# Exploring a minibinder interface with a lipocalin-like protein

The target was a lipocalin-like domain-containing protein from Pseudomonadota, and the starting design was a 68-residue minibinder.

Target sequence: MSNDTRLSSDLPTRLLGTWRMLSWKRVLVSSGEESDVLGPNPFGYISYAPDGRLMVFVLKSGRPKPKSSPPSPEEKIALFDSLFTYVGSYEVLADRVIHTLDGSWNELWTGTKQTRLLSFSGENLIYTTPETIDPVDGRLCTYRVEFERA

Starting design: DPNVKAARTIVDRLRELIEANDAKGFRRAVAIYRGFFAFAESDDPEFKRLKKEDVKLLREGHAQFAGQ

The two are predicted to dock like this:
């Protein structure tokens, strides 16, 4: 199935509902090499509600079960580093959605606005980015996030 | 502008860690910020300055902490 762009006047309606994350890829500009930002099988959802509410909850593959109750300090770090979640509101534009974060797992992100460039691959929702520097290794890349309808 | 405030916190922390020669702190900080500058946008000239500074500090820190 070819990549079919459906960025039309009904994009706000098309986004409504719940989307299950399939992947978050990093694509190196230098080589085209792909890698998984959240491991091979991330678990998560993003929901766009008709009232303008946005909810995001995503887990990295293979999140460790803690061996301690409560988890040890090291286990708490591992759990925090393997989670990505926030709530807020959204605004749909011609080729993108803007997320305004009202609350976030990483408090530094609370209050910020995040932009997602949108396209569709068949029925699947795609986020992409322009070229950016990955802070983890300093390499020039793009990101591609893919979702299916839940 | 909350995007400017978040960007300033990121950039100031990277600079601190580089000046302190703290490789472990640097690796932790860059992991936490992953994706922020790829998705956050602002028309504020200070945000644009901070985004450029972020790239400069990342280059410096990765060079300084290579092999650590």
């Amino acid at each position: 199935m070819s990549n079919d762009t459906r960025l039309s006047s009904d994009l706000p309606t098309r986004l409504l509902g719940t989307w299950r994350m399939l992947s978050w890829k990093r694509v190196l500009v230098s080589s085209g090499e792909e890698s998984d930002v959240l491991g091979p099988n991330p678990f998560g959802y993003i929901s766009y509600a008709p009232d303008g509410r946005l909810m995001v909850f995503v887990l990295k593959s293979g999140r460790p079960k803690p061996k301690s109750s409560p988890p040890s300090p090291e286990e708490k770090i591992a759990l925090f580093d393997s989670l990505f979640t926030y709530v807020g509101s959204y605004e749909v534009l011609a080729d993108r959605v803007i997320h305004t974060l009202d609350g976030s797992w990483n408090e530094l992100w609370t209050g910020t606005k995040q932009t997602r460039l949108l396209s569709f691959s068949g029925e699947n929702l795609i986020y992409t980015t322009p070229e950016t520097i990955d802070p983890v290794d300093g390499r020039l890349c793009t990101y591609r996030v893919e979702f299916e309808r839940a | 502008d909350p995007n400017v405030k978040a960007a300033r916190t990121i950039v100031d922390r990277l600079r601190e860690l580089i000046e302190a020669n703290d490789a472990k702190g640097f690796r932790r900080a860059v992991a936490i910020y992953r994706g922020f500058f790829a998705f956050a946008e602002s028309d504020d000239p200070e945000f644009k300055r901070l985004k450029k500074e972020d790239v400069k500090l990342l280059r410096e820190g990765h060079a300084q902490f290579a092999g650590q």

All structures and outcomes described here were predicted computationally, and none was measured.

The binder's first helix lay against target L108 and G111 to K113. Its second ran past target W109, W24 and Y143, forming salt bridges with target D81 and D134. Its third rested on the target's I133 to G138 stretch. Each candidate was compared with the baseline, the best design up to that point.

## 1. I32Y

Binder I32, in helix 2, only grazed target N106. With tyrosine there, predicted affinity rose, and the swap entered the baseline. The new residue lay against target F80, N106 and L108 and hydrogen-bonded to N106. A large ring with a polar tip probably suited this partly hydrophobic, partly polar patch.

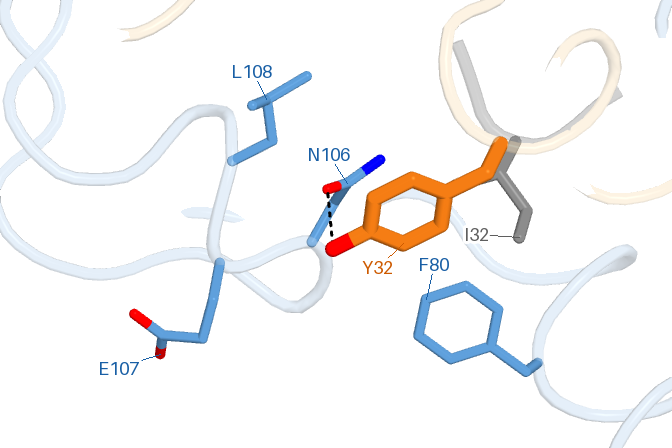
I32Y beside target F80, N106 and L108, with the old side chain gray, the new one orange and target residues blue. These views use one predicted model apiece and draw its polar contacts as dashes; the discussion ignores those that don't recur across predictions.

## 2. L58D

Binder L58, in helix 3, rested on target P135. Predicted affinity fell sharply with aspartate. D58 still reached the proline, so the likely cost was placing a charge against a nonpolar ring.

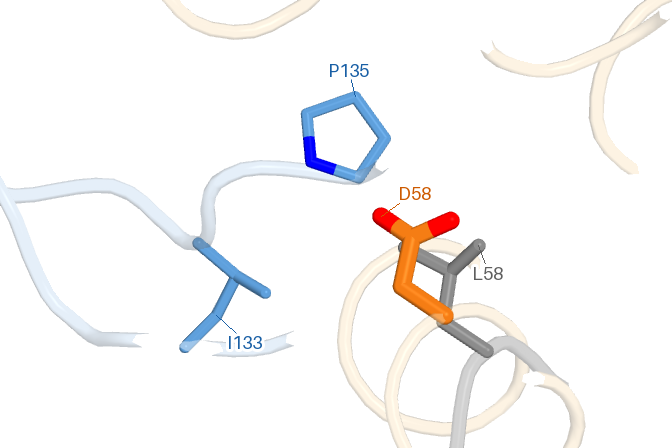
L58D near target I133 and P135.

## 3. V30Y/H62K

Binder V30, in helix 2, touched target P135 and V136. Binder H62, in helix 3, met target D137 and hydrogen-bonded to the P135 backbone. The candidate ranked far lower. Y30 kept valine's partners, but K62 lost the hydrogen bond, and binder R34 lost its salt bridge to target D134. Either swap may have loosened the hold on this loop.

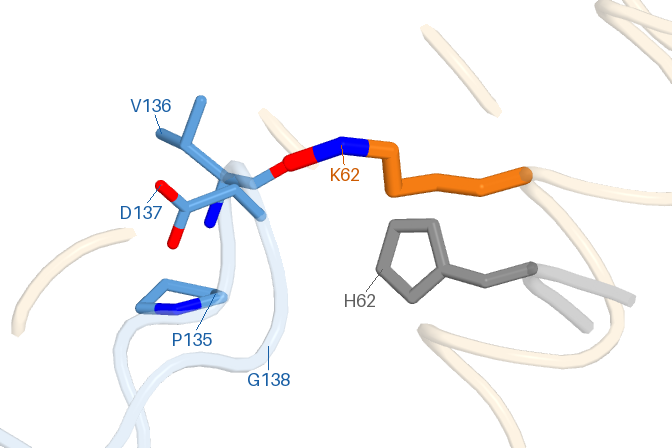
H62K beside target P135 to G138.

## 4. Y32Q/E41L

Binder Y32 held the patch around target N106, while loop residue E41 touched target T115 and formed a salt bridge with target R96. Predicted affinity decreased greatly. Neither replacement kept a stable contact, and the binder shifted. Losing the tyrosine ring was a plausible cause, though the swaps were not separated.

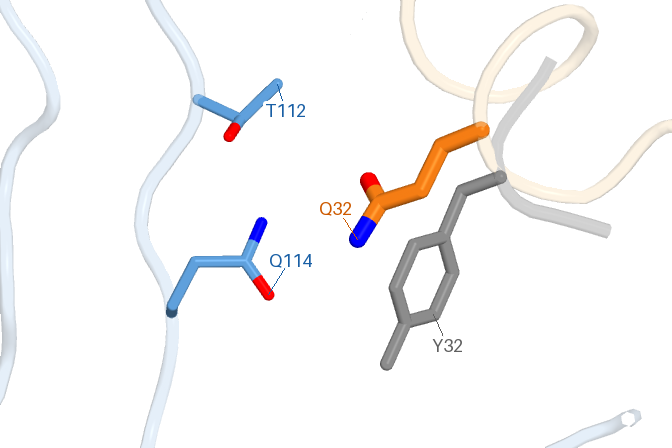
Y32Q with target T112 and Q114, the old binder overlaid on the new pose.

## 5. V30P/F39L

Binder V30 met target P135 and V136. F39, at the end of binder helix 2, touched target W24, Q114, R116 and T129 and shared a backbone hydrogen bond with target T115. This pair ranked lower. L39 kept that bond but lost W24 and T129, and binder Y32 lost several contacts. P30 retained valine's partners, although proline may have strained the helix.

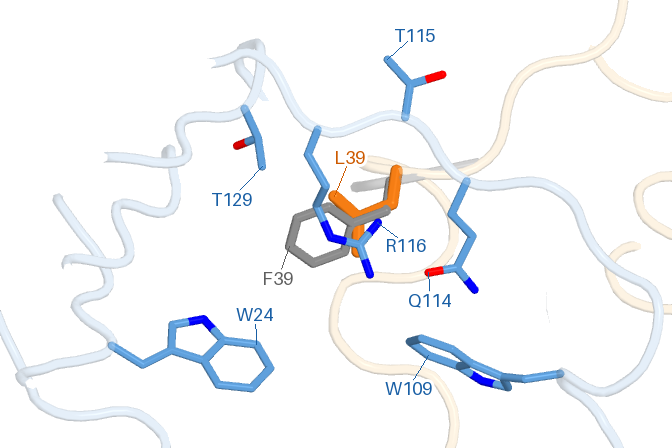
F39L among target W24, Q114, R116 and T129.

## 6. A6V/F39W

Binder A6, in helix 1, sat against target L108, and binder F39 occupied the site beside target W24. The candidate ranked far lower and could not be placed reliably on the target. Both swaps added bulk, so crowding was possible, but there were no contacts to confirm it.

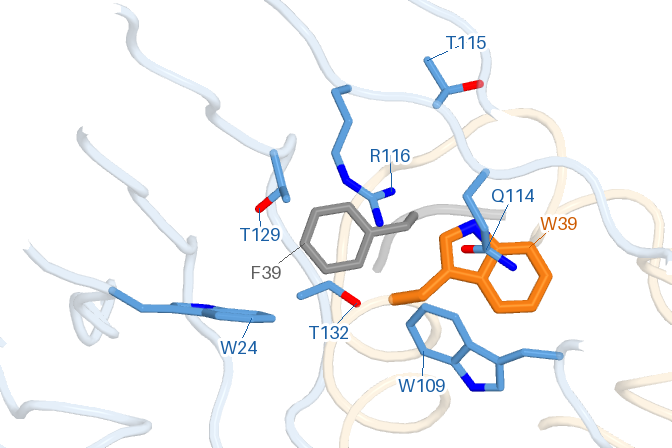
F39W overlaid on the earlier pose, near target W24, Q114 and R116.

## 7. V30A/A31E

In binder helix 2, V30 contacted target P135 and V136, while A31 only brushed V136. Predicted affinity increased, and both swaps were carried forward. A30 kept the P135 contact, and binder Y33, R34 and F36 gained target P135, V37 and W109, respectively. The helix may have settled more comfortably, but the contacts explained the gain poorly, since E31 lay near the like charge of target D81.

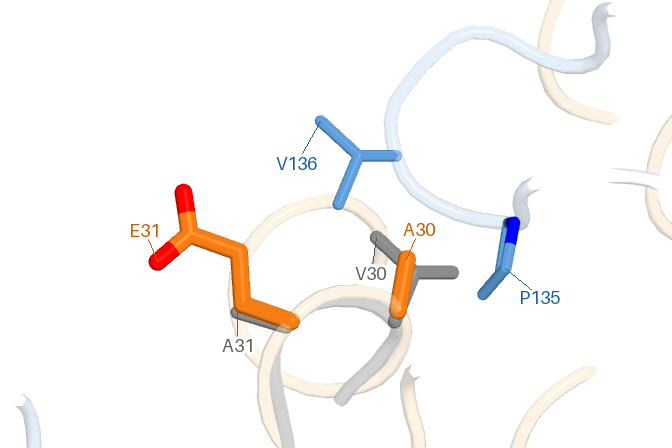
V30A/A31E beside target P135 and V136.

## 8. R34Y/F39I

Binder R34, in helix 2, paired with target D134 and lay along V37, P135 and V136; binder F39 reached target W24. Predicted affinity fell steeply. Y34 merely skimmed target W109, while I39 met target W109 and Q114 but missed W24. Losing the salt bridge, the aromatic contact or both probably mattered.

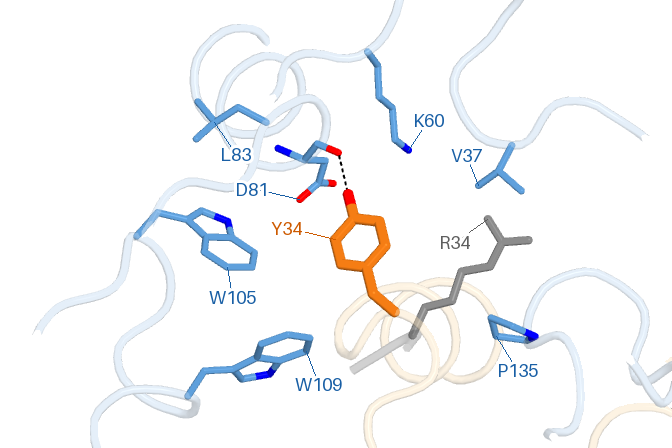
R34Y with target V37, W109 and P135.

## 9. A40I

Binder A40, in the loop after helix 2, lightly touched target K113 and Q114. Isoleucine ranked far lower, and no dependable binding arrangement emerged. The loop may have lacked room for a branched side chain.

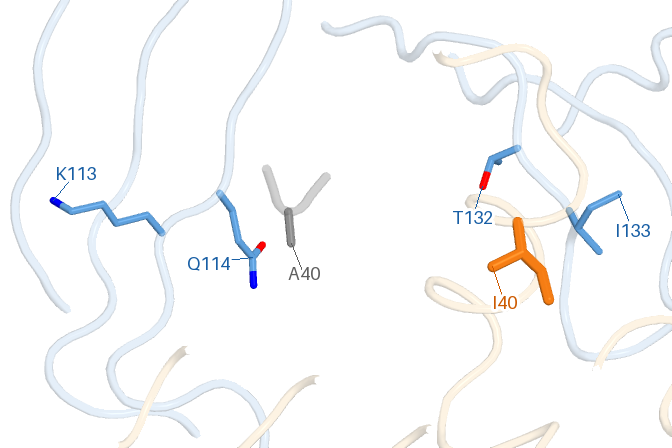
A40I overlaid on the earlier pose, near target K113 and Q114.

## 10. H62N

Binder H62 leaned on target D137 and hydrogen-bonded to the backbone of target P135 and G138. Predicted affinity decreased. N62 made only glancing contact with the loop, suggesting that asparagine lacked the reach or shape to replace histidine.

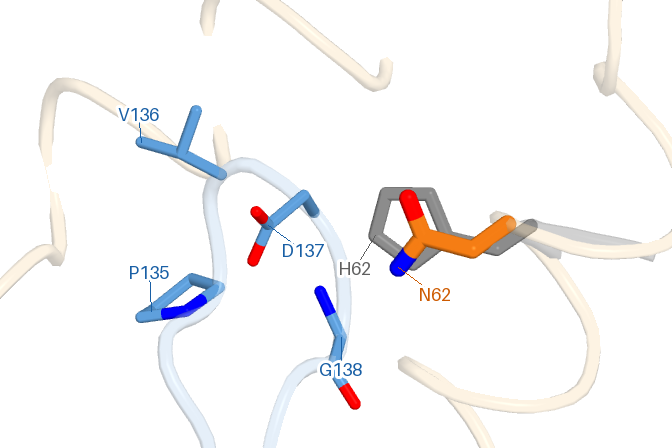
H62N beside target P135 to G138.

## 11. P2K/F39L

Binder P2, in helix 1, touched target G111, and binder F39 lay against target W24 and nearby strand residues. The candidate ranked much lower. K2 still met G111, while L39 traded W24 for target W109. Binder A6, I10 and Y32 all lost target L108, so weaker packing at either site could have been responsible.

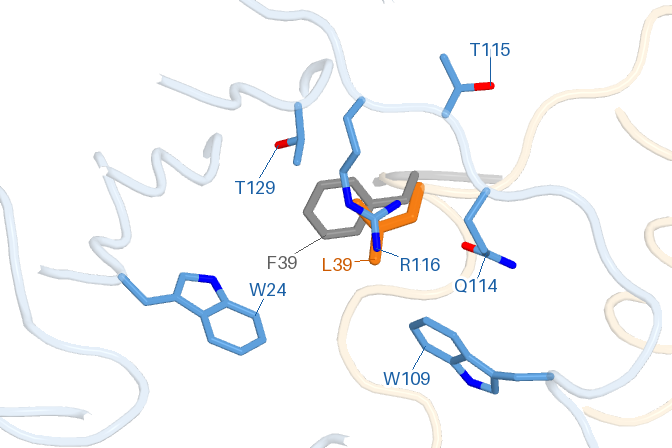
F39L among target W24, W109, Q114 and R116.

## 12. G35F/F39T

Binder G35, in helix 2, scarcely reached target W109, while binder F39 supplied the contact with target W24. Predicted affinity rose, and this pair joined the baseline. F35 nestled among target W24, V37, W109 and Y143. T39 kept the backbone bond to target T115, and both it and binder A40 hydrogen-bonded to target Q114. The new ring apparently took over the hydrophobic role, leaving position 39 free to be polar.

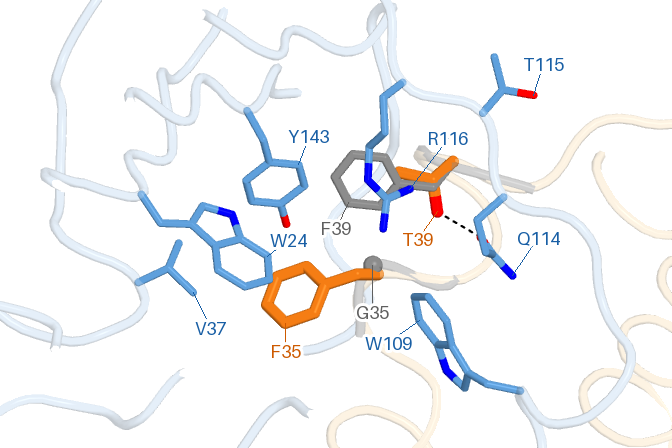
G35F/F39T among target W24, V37, W109, Q114 and Y143.

## 13. A6V/F36L

Binder A6 touched target L108, and F36, in binder helix 2, lay on target W109 and T112. A large decrease in predicted affinity followed. V6 added target W109 and T112, and L36 met target W105, W109 and Q114, but binder I10 and Y32 lost L108. The new contacts may have displaced better ones.

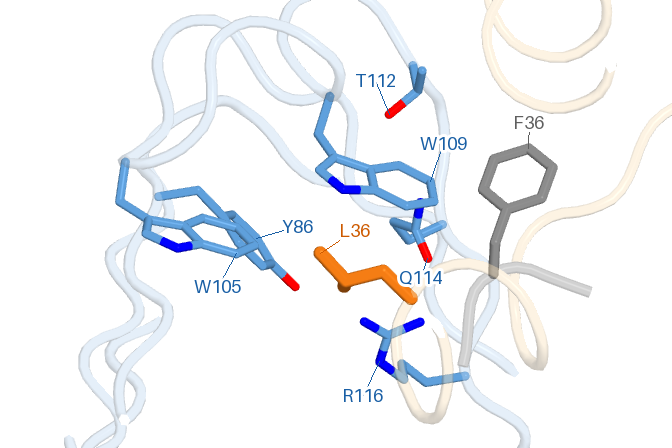
F36L near target W105, W109, T112 and Q114.

## 14. T39F/E41D

Binder T39 hydrogen-bonded to target Q114, and binder E41 to target T115. The ranking was essentially unchanged, so the baseline stayed. F39 regained target W24 and T129, while D41 only grazed target K113. With binder F35 present, another ring near W24 seemed to add little.

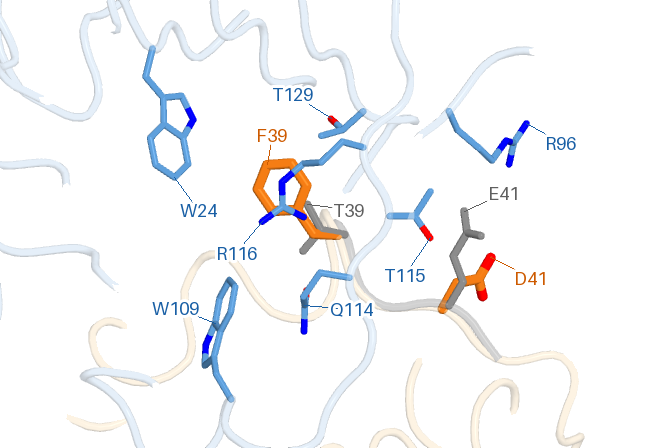
T39F/E41D with target W24, R96, Q114 and T115.

## 15. E41G

Binder E41 rested on target T115 and hydrogen-bonded to it. Predicted affinity held about level with glycine, and the swap was not kept. G41 lost those contacts and just brushed target K113, suggesting that the glutamate contributed little overall.

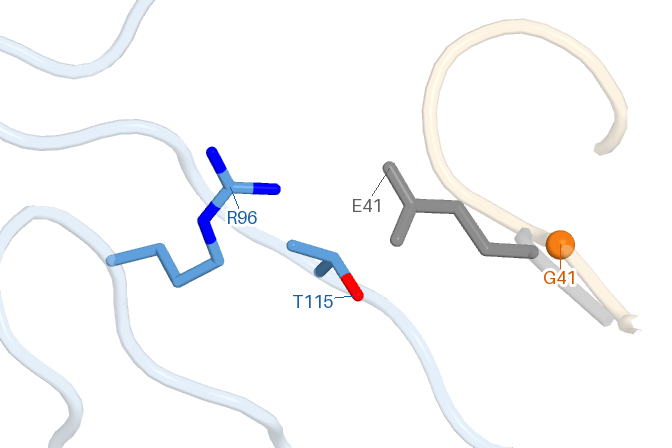
E41G near target R96 and T115.

## 16. R34T/F35N

Binder R34 formed the salt bridge to target D134, and binder F35 filled the hydrophobic site around target W24. The candidate ranked lower. T34 lost the bridge, and N35 retained only target Y143. Both losses plausibly contributed.

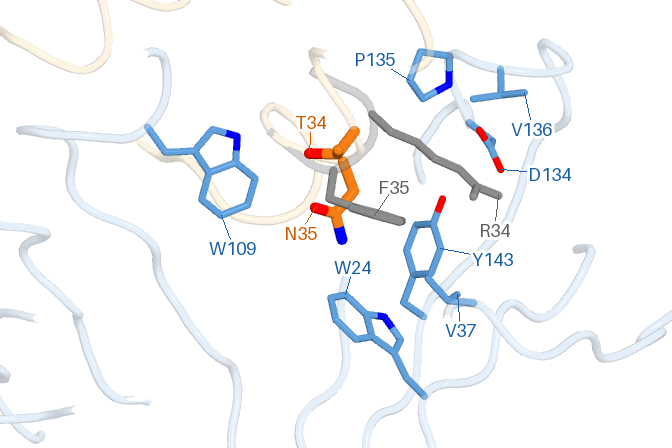
R34T/F35N among target W24, W109, D134 and Y143.

## What the predictions favor

The best design was candidate 12, which carried V30A/A31E/I32Y/G35F/F39T. It ranked far higher than the start and had a confidently predicted interface.

Final design: DPNVKAARTIVDRLRELIEANDAKGFRRAAEYYRFFFATAESDDPEFKRLKKEDVKLLREGHAQFAGQ

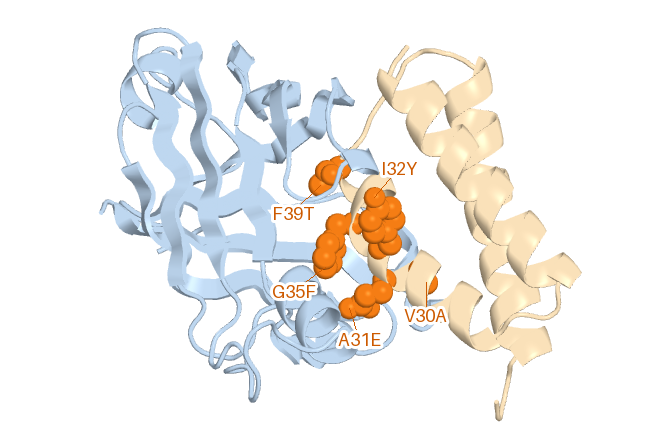
The final complex, with the target pale blue, the binder pale orange and side chains that differ from the start as orange spheres.

The predictions favor aromatic residues on binder helix 2: tyrosine at 32 against target F80, N106 and L108, and phenylalanine at 35 among target W24, V37, W109 and Y143. With F35 present, position 39 appears to accept threonine or phenylalanine, both keeping the backbone bond to target T115. Along the target's P135 loop, the preferred binder residues are a hydrophobic leucine at 58 and a hydrogen-bonding histidine at 62.

Paired swaps give less direct support for binder R34 opposite target D134, binder F36 against target W109, and alanine at 30 together with glutamate at 31. Binder position 41 appears to need no side chain.

The predictions argue against a negative charge at binder position 58, branched bulk at 40, and combinations that leave target W24 uncovered or pull binder Y32 off target L108.